Client: The target is an ADF-H domain-containing protein from Diptera.

Target sequence: LNLVLEKNCYIIPVSHWFYQLQTMTEAQICDISPEAKEEISKFRFRRNASNTALILKIDREKQLVTVDELLDDVAVEDLQEQLPSHQPRYIIYSYKMVHDDSRISYPMCFIFYTPRDSQMELCMLYAKTRMALQREADLTRYYEIRELDDMTEDWLREKLR

Starting minibinder: NHLSNKESKSAIEDIISALEKRAKELQKKAKKMGGDARKAQEELVKGINQTIQLMKKTLSEIPDNESTMIEGLLRFAKGFRAHVMAIQ

Predicted structure:
């Protein structure tokens, strides 16, 4: 094993671990930018016409939830291509659902994408901020995704049953 | 194989227990030391116990359905355990 890795175990004082945990657990949640609030409001009042995604991210420098992307006519699987592999995102997705009995509905879903290899501090900040954002969006269909490959139409249909 | 939220919380509790046992061992070693060495060891043990208490508080405050937060604490707990267990 690498000698540097062994030395790094002894360089980090216990006070660093306490500070890291304190930072993770006591971080202030982010506000929601006016632009993001406006886009969320537009989503809530849309006519049900297409598969549409509003992707939101935290800008850590500004401590704000901001708009990352707004996508029209996007399939569930195609969302995978828009998401970073190592950072969380919030997704509000309007899904055109054709049920087994041919009835059509347009459920709106709040999807929290939290890849397993994201930085711990970032994951905690997103998770803590999520409750306020979900309240702003007023969405009760809440689903978590940890793996991009799991983000499929079959998965979403199972969740929506 | 991924752990359920309940299994992850249980794993964190197990790690906390192991850390508490190790902190007691390190405190017993401190009682056999003198002078500045004892003082340094006691300060180390104090820091470990403070971190354990914050881990316990954090665990109790995370709702059972917050899988991202639970996994974050588990990742922290594993790293801290590895560090503390390596202390001579």
């Amino acid at each position: 094993l690498n000698l540097v890795l062994e030395k790094n175990c002894y360089i980090i004082p216990v006070s660093h671990w306490f500070y890291q945990l304190q930072t993770m657990t006591e971080a202030q949640i982010c506000d929601i930018s006016p632009e993001a609030k406006e886009e969320i409001s537009k989503f809530r009042f849309r006519r049900n016409a297409s598969n549409t995604a509003l992707i939101l991210k935290i800008d850590r420098e500004k401590q704000l939830v901001t708009v990352d992307e707004l996508l029209d006519d996007v399939a569930v699987e195609d969302l995978q291509e828009q998401l970073p592999s190592h950072q969380p995102r919030y997704i509000i997705y309007s899904y055109k659902m054709v049920h087994d009995d041919s009835r059509i509905s347009y459920p709106m879903c709040f999807i929290f994408y939290t890849p397993r290899d994201s930085q711990m501090e970032l994951c905690m900040l997103y998770a803590k901020t999520r409750m306020a954002l979900q309240r702003e969006a007023d969405l009760t269909r809440y689903y978590e995704i940890r793996e991009l490959d799991d983000m499929t139409e079959d998965w979403l249909r199972e969740k929506l049953r | 194989n991924h752990l359920s939220n309940k299994e992850s919380k249980s794993a964190i509790e197990d790690i906390i227990s192991a850390l508490e046992k190790r902190a007691k061992e390190l405190q017993k070693k401190a009682k056999k030391m003198g002078g500045d060495a004892r003082k340094a060891q006691e300060e180390l043990v104090k820091g470990i116990n403070q971190t354990i208490q914050l881990m316990k508080k954090t665990l109790s405050e995370i709702p059972d359905n917050e899988s991202t937060m639970i996994e974050g604490l588990l990742r922290f707990a594993k790293g801290f355990r590895a560090h503390v267990m390596a202390i001579q």

Consultant: All structures and outcomes here are computed predictions, with no laboratory measurement behind them.

Client: The first round changes the binder's glutamine 50 to lysine and glutamate 71 to tyrosine. Gln50 touches the target's Phe18, and Glu71 forms salt bridges with its Arg116 and Arg146. What happens?

Consultant: The pair is predicted to improve binding, making this the best design so far. Lys50 still touches Phe18, and Tyr71 rests against both arginines. Aromatic rings can suit arginine's flat end, but neither substitution can be credited alone.

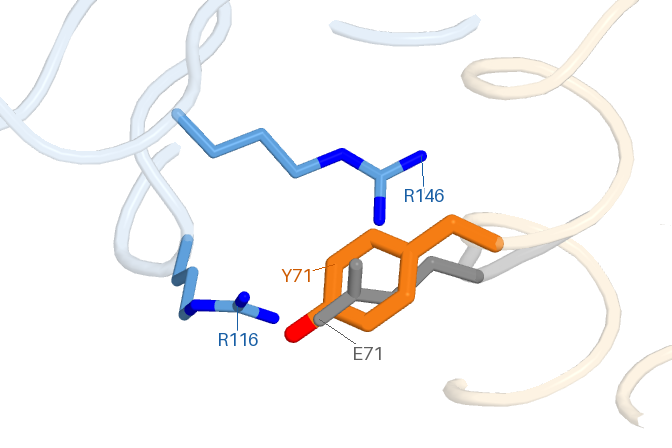
Glutamate 71 to tyrosine beside Arg116 and Arg146, with the old side chain gray, the new one orange and target residues blue. Here and below, any dashes link polar atoms that lie close in one sampled model; a bond that most other predictions lack is treated as absent in the text.

Client: What about glycine 79 to tyrosine and histidine 83 to methionine? Gly79 grazes the target's Trp17, and His83 leans on it.

Consultant: Predicted binding hardly moves, so neither stays. Tyr79 reaches the target's Cys9, Trp17 and Met120, while Met83 meets Val14 and Trp17. Extra contact need not help.

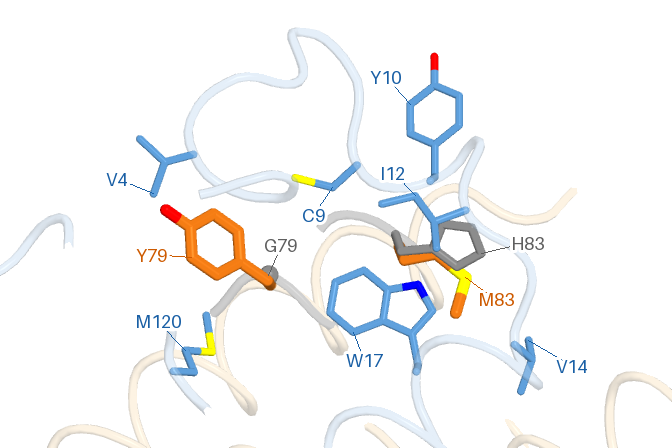
Glycine 79 to tyrosine and histidine 83 to methionine, near target Cys9, Val14, Trp17 and Met120.

Client: Next are glutamate 66 to arginine and tyrosine 71 to arginine. Glu66 pairs with the target's Arg130, and Tyr71 lies against Arg116 and Arg146.

Consultant: This variant is far less likely to bind, by the model, and is dropped. The binder shifts, bringing Arg66 to the target's Ile29, Asp31 and Gln63, while Arg71 has no stable partner. The target's arginines probably repel the added positive charges.

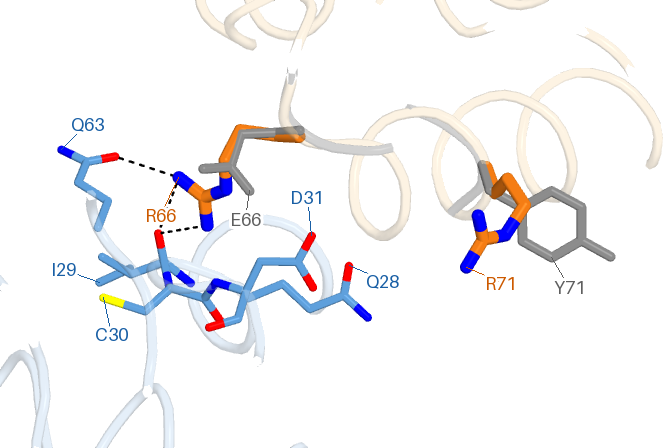
Glutamate 66 to arginine and tyrosine 71 to arginine, with the old binder overlaid on the new pose near target Ile29, Asp31 and Gln63.

Client: And phenylalanine 76 to tyrosine with phenylalanine 80 to leucine? Phe76 sits among the target's Trp17, Gln20, Leu21 and Met24; Phe80 covers Val14 and Trp17.

Consultant: Expected affinity is about the same, and both phenylalanines remain. Tyr76 keeps its neighbors and hydrogen-bonds to Trp17's backbone, while Leu80 touches only Trp17. This patch seems to accommodate either ring at 76.

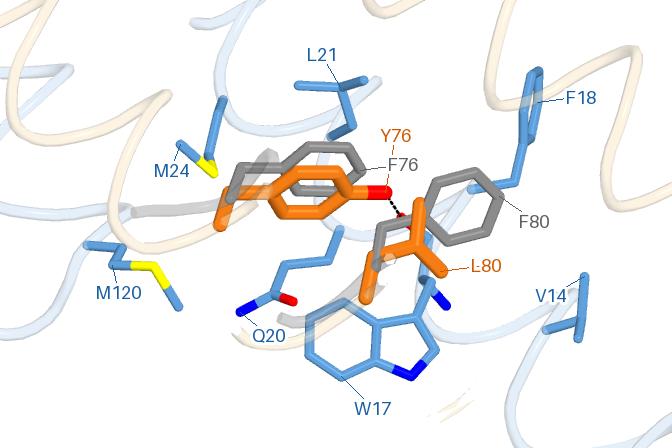
Phenylalanine 76 to tyrosine and phenylalanine 80 to leucine, around target Val14, Trp17, Gln20, Leu21 and Met24.

Client: Now threonine 58 to leucine, glutamate 66 to tryptophan and threonine 68 to lysine. On the target, Thr58 touches Thr25 and Glu66 pairs with Arg130. Thr68 nestles against Phe112, Thr114, Cys123 and Ala127, hydrogen-bonding to Glu144.

Consultant: These are expected to reduce affinity sharply and are discarded. The model cannot place the binder reliably. A long, charged lysine may not fit Thr68's niche, though the other substitutions could contribute.

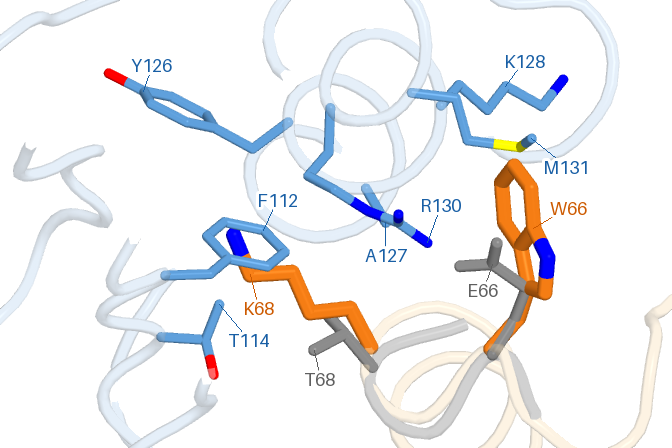
Glutamate 66 to tryptophan and threonine 68 to lysine, overlaid on the earlier pose near target Phe112, Thr114, Ala127 and Arg130.

Client: How do tyrosine 71 to tryptophan and phenylalanine 76 to threonine fare? Tyr71 contacts the target's Arg116 and Arg146, and Phe76 its Trp17 patch.

Consultant: They are predicted to impair binding, so neither is kept. Trp71 meets the target's Met120, Cys123 and Arg146, while Thr76 retains only Leu21. Threonine is plausibly too small for that patch, but tryptophan may share the blame.

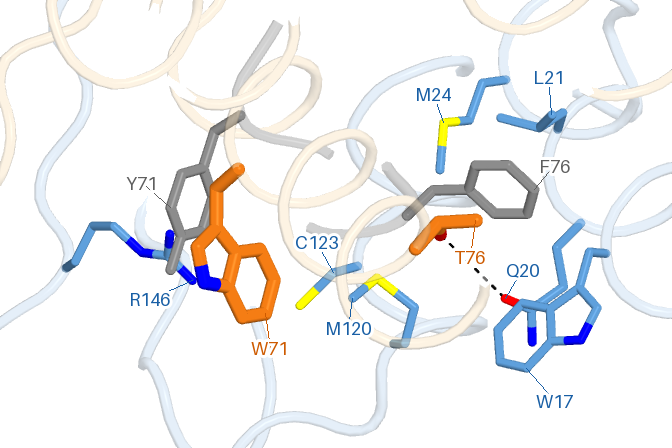
Tyrosine 71 to tryptophan and phenylalanine 76 to threonine, near target Trp17, Leu21, Met120 and Arg146.

Client: The next round has glutamine 27 to leucine, methionine 69 to glutamine and glycine 72 to threonine. Gln27 has no steady target contact, Met69 touches the target's Met124, Ala127 and Lys128, and Gly72 brushes Met24 and Met120.

Consultant: Together they are expected to enhance affinity greatly, giving a new best design so far. Thr72 fits against the target's Met120, Cys123 and Met124. Gln69 keeps only Met124, and Leu27 still lacks a partner. Filling the space beside glycine is a likely explanation, although no substitution is isolated.

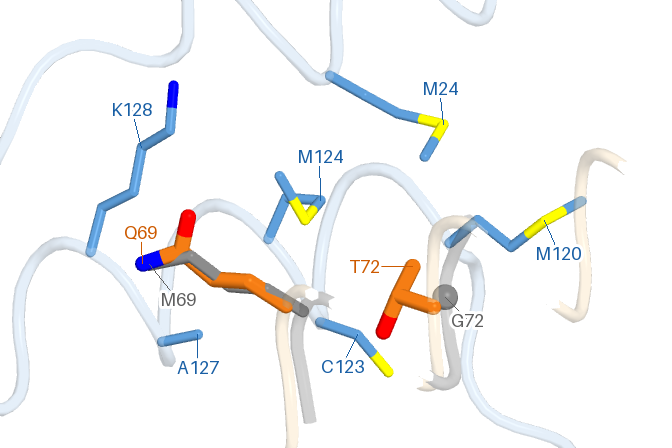
Methionine 69 to glutamine and glycine 72 to threonine, against target Met120, Cys123 and Met124.

Client: From that design, what of phenylalanine 80 to leucine and isoleucine 87 to valine? Phe80 covers the target's Val14 and Trp17; Ile87 skims Val14.

Consultant: The model sees no real difference, and neither is adopted. Both new residues lose Val14, but Leu80 holds Trp17, suggesting that a ring is optional at 80.

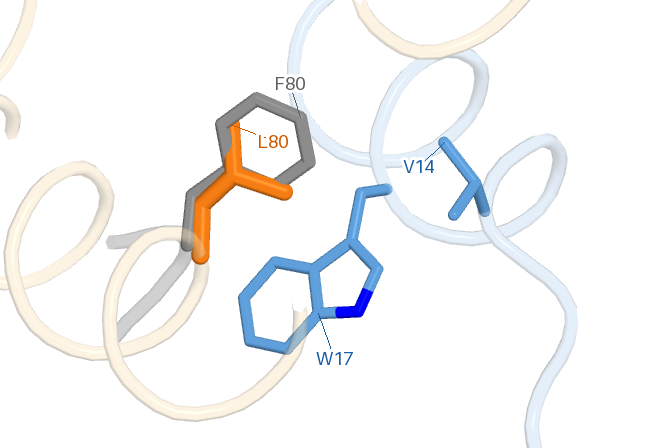
Phenylalanine 80 to leucine beside target Val14 and Trp17.

Client: Consider glutamate 61 to glutamine, tyrosine 71 to glutamate and glutamine 88 to asparagine. Only Tyr71 has steady contacts, hydrogen-bonding to the target's Arg116 and touching Arg146.

Consultant: Predicted affinity holds level, so the best design so far stands. Glu71 forms a salt bridge with Arg146, Gln61 grazes the target's Thr25, and Asn88 stays free. Charge pairing apparently can replace tyrosine's contacts here.

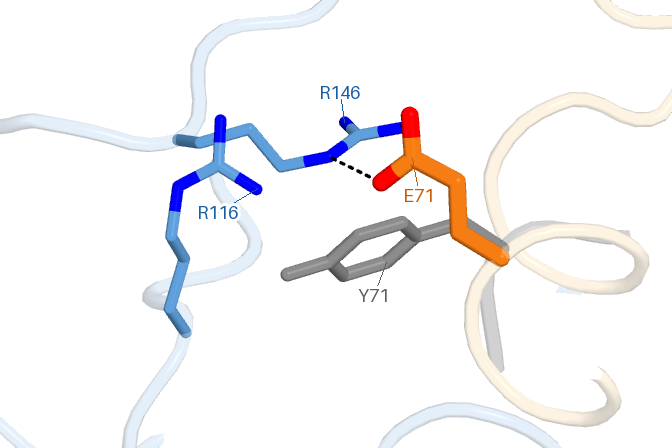
Tyrosine 71 to glutamate beside target Arg116 and Arg146.

Client: Then threonine 51 to tryptophan, tyrosine 71 to glutamine and histidine 83 to valine? Thr51 touches the target's Phe18, and Tyr71 its two arginines. His83 contacts Trp17 and hydrogen-bonds to Ile12's backbone.

Consultant: By the model, binding becomes much less likely, and all are dropped. Trp51 reaches the target's Val14 and Phe18, while the binder's Ile48 and Phe80 lose Val14. Gln71 scarcely meets Arg146, and Val83 keeps Trp17 without the hydrogen bond. Crowding by tryptophan and lost polar contacts could both matter.

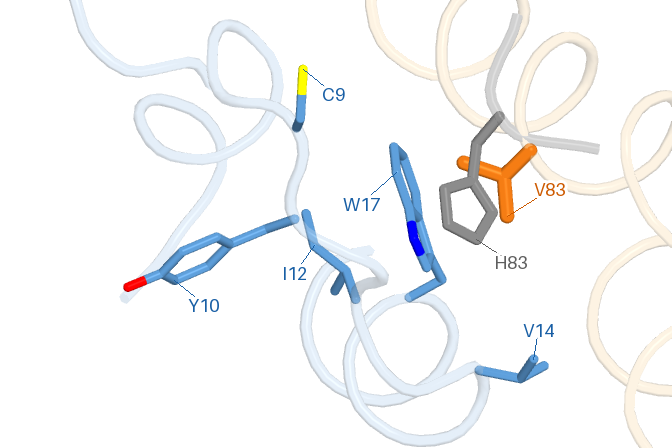
Histidine 83 to valine near target Ile12 and Trp17.

Client: What about isoleucine 48 to leucine and glutamate 66 to aspartate? Ile48 touches the target's Val14, and Glu66 pairs with Arg130.

Consultant: Expected binding is similar, and neither carries forward. Leu48 keeps Val14, while the shorter Asp66 loses Arg130 and just brushes the target's Ala127. That salt bridge looks dispensable.

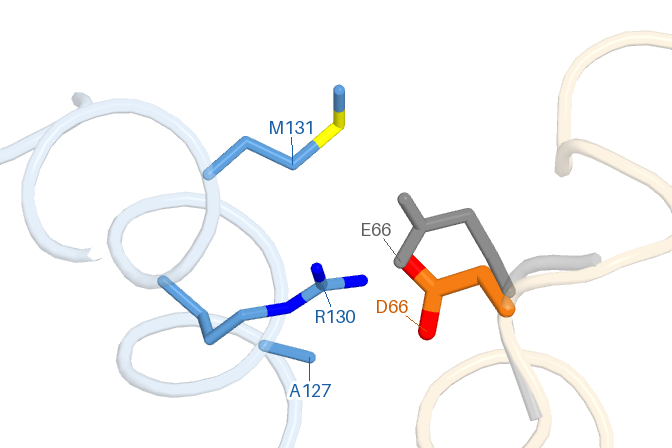
Glutamate 66 to aspartate near target Ala127 and Arg130.

Client: Now leucine 54 to threonine, tyrosine 71 to asparagine and leucine 73 to lysine. Leu54 lies against the target's Phe18, Leu21 and Gln22, Tyr71 meets Arg116 and Arg146, and Leu73 grazes Leu21.

Consultant: The set is predicted to impair binding severely and is left behind. No dependable binding arrangement emerges. Replacing both leucines with polar residues may undermine hydrophobic packing, but Asn71's share cannot be separated.

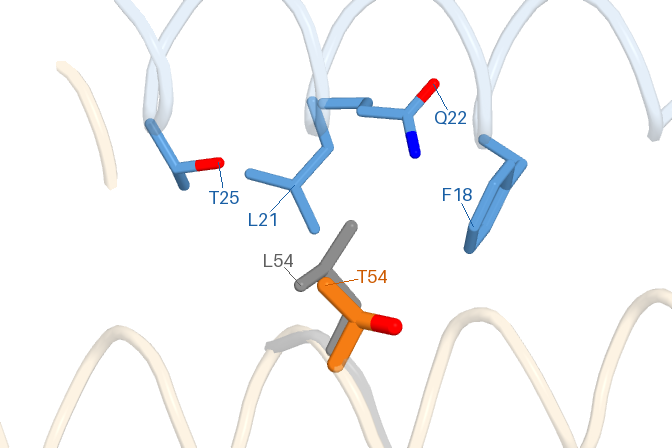
Leucine 54 to threonine, overlaid on the earlier pose near target Phe18, Leu21 and Gln22.

Client: And threonine 51 to valine with threonine 72 to valine? Thr51 touches the target's Phe18; Thr72 touches Met120, Cys123 and Met124.

Consultant: Predicted affinity barely changes, so the threonines stay. Val51 adds the target's Trp17, and Val72 keeps the same neighbors. Valine resembles threonine in shape, so fit probably matters more than the hydroxyl.

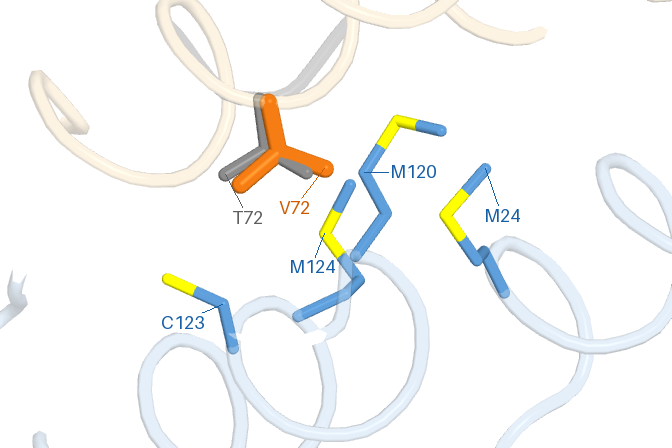
Threonine 72 to valine against target Met120, Cys123 and Met124.

Client: Next come leucine 54 to isoleucine, histidine 83 to arginine and glutamine 88 to methionine. Leu54 contacts the target's Phe18, Leu21 and Gln22, His83 its Ile12 and Trp17, and Gln88 nothing consistently.

Consultant: This variant is about as likely to bind, by the model, and is not retained. Ile54 loses only Gln22, and Met88 stays free. Arg83 keeps Trp17 and hydrogen-bonds to the target's backbone at Tyr10 and Ile12, apparently doing histidine's job.

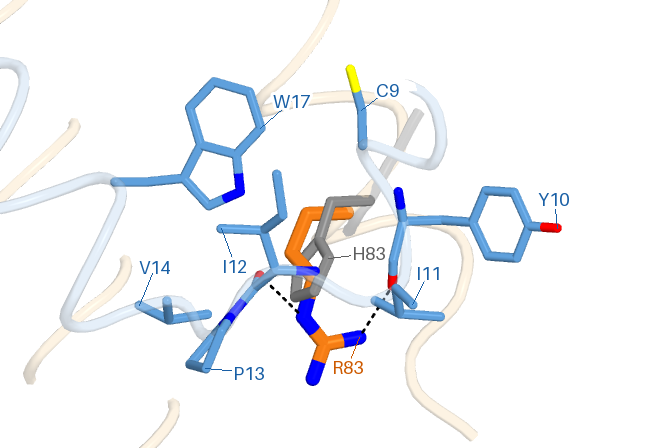
Histidine 83 to arginine near target Tyr10, Ile12 and Trp17.

Client: How about glutamate 66 to aspartate with phenylalanine 80 to histidine? Glu66 pairs with the target's Arg130, and Phe80 covers Val14 and Trp17.

Consultant: No appreciable change in binding is predicted, and neither is kept. Asp66 again loses its salt bridge, and His80 touches only Trp17. Position 80 seems to tolerate some polarity.

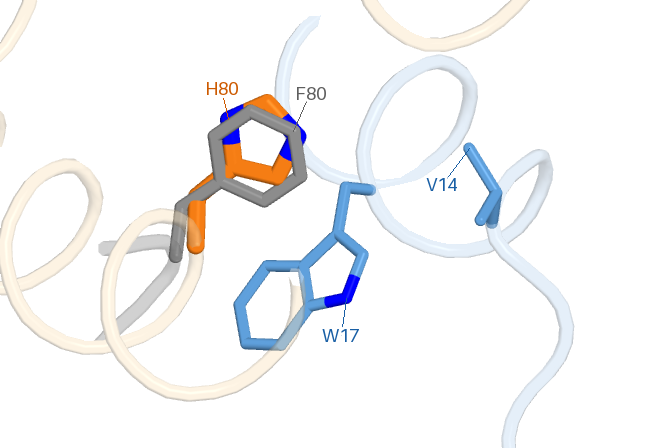
Phenylalanine 80 to histidine beside target Val14 and Trp17.

Client: What follows from phenylalanine 80 to arginine and alanine 86 to tyrosine? Phe80 rests on the target's Val14 and Trp17, and Ala86 on Tyr10.

Consultant: They are expected to reduce affinity drastically and are dropped. The binder's position becomes uncertain. Charge on a hydrophobic patch, bulk in alanine's place, or both could be responsible.

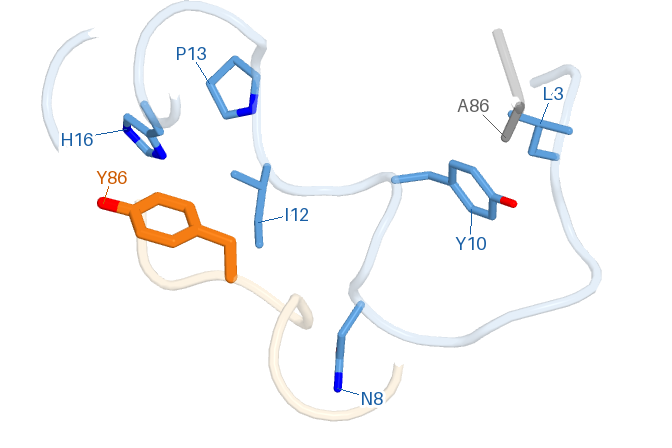
Alanine 86 to tyrosine, overlaid on the earlier pose near target Tyr10 and Ile12.

Client: And lysine 50 to glutamine with threonine 51 to valine? Both original residues touch the target's Phe18.

Consultant: Expected affinity is essentially unchanged, so neither stays. Both keep Phe18, and Val51 adds Trp17. The charge at 50 appears to matter little.

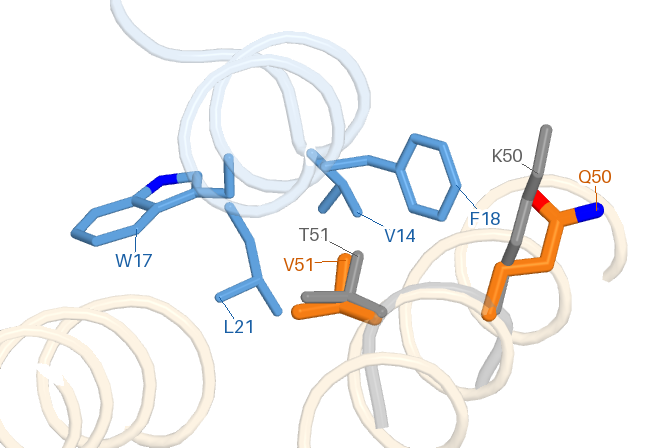
Lysine 50 to glutamine and threonine 51 to valine, near target Trp17 and Phe18.

Client: Which design is best overall?

Consultant: The one from round seven, carrying Leu27, Lys50, Gln69, Tyr71 and Thr72. It is far more likely to bind than the start, by the model, and its interface is confidently predicted.

Final sequence: NHLSNKESKSAIEDIISALEKRAKELLKKAKKMGGDARKAQEELVKGINKTIQLMKKTLSEIPDNESTQIYTLLRFAKGFRAHVMAIQ

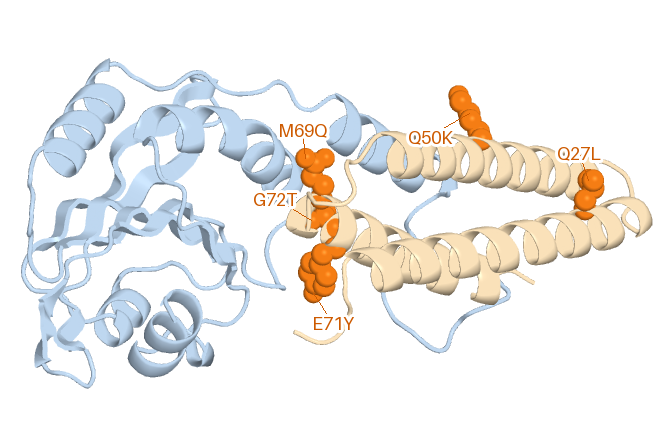
The final complex, with the target pale blue, the binder pale orange and side chains that differ from the start as orange spheres.

Client: What does this target want from a binder?

Consultant: The predictions favor hydrophobic cover from the binder's second and third helices over the target's Val14, Trp17, Phe18 and Leu21. That means leucine or isoleucine at 48 and 54, an aromatic ring at 76, and phenylalanine, leucine or histidine at 80. Compact residues suit the tighter spots: threonine at 68, and threonine or valine at 51 and 72.

At the polar edges, they favor tyrosine or glutamate at 71 facing the target's arginines, and the binder's Arg75 bonding to the backbone of target Arg116 and Ser118. Position 83 accepts histidine, arginine or methionine against Trp17.

They disfavor positive charge at 66, 68, 71, 73 or 80, bulk at 51 or 86, and small polar residues at 54 or 76. Those warnings come from combined substitutions, so each individual cause remains an inference.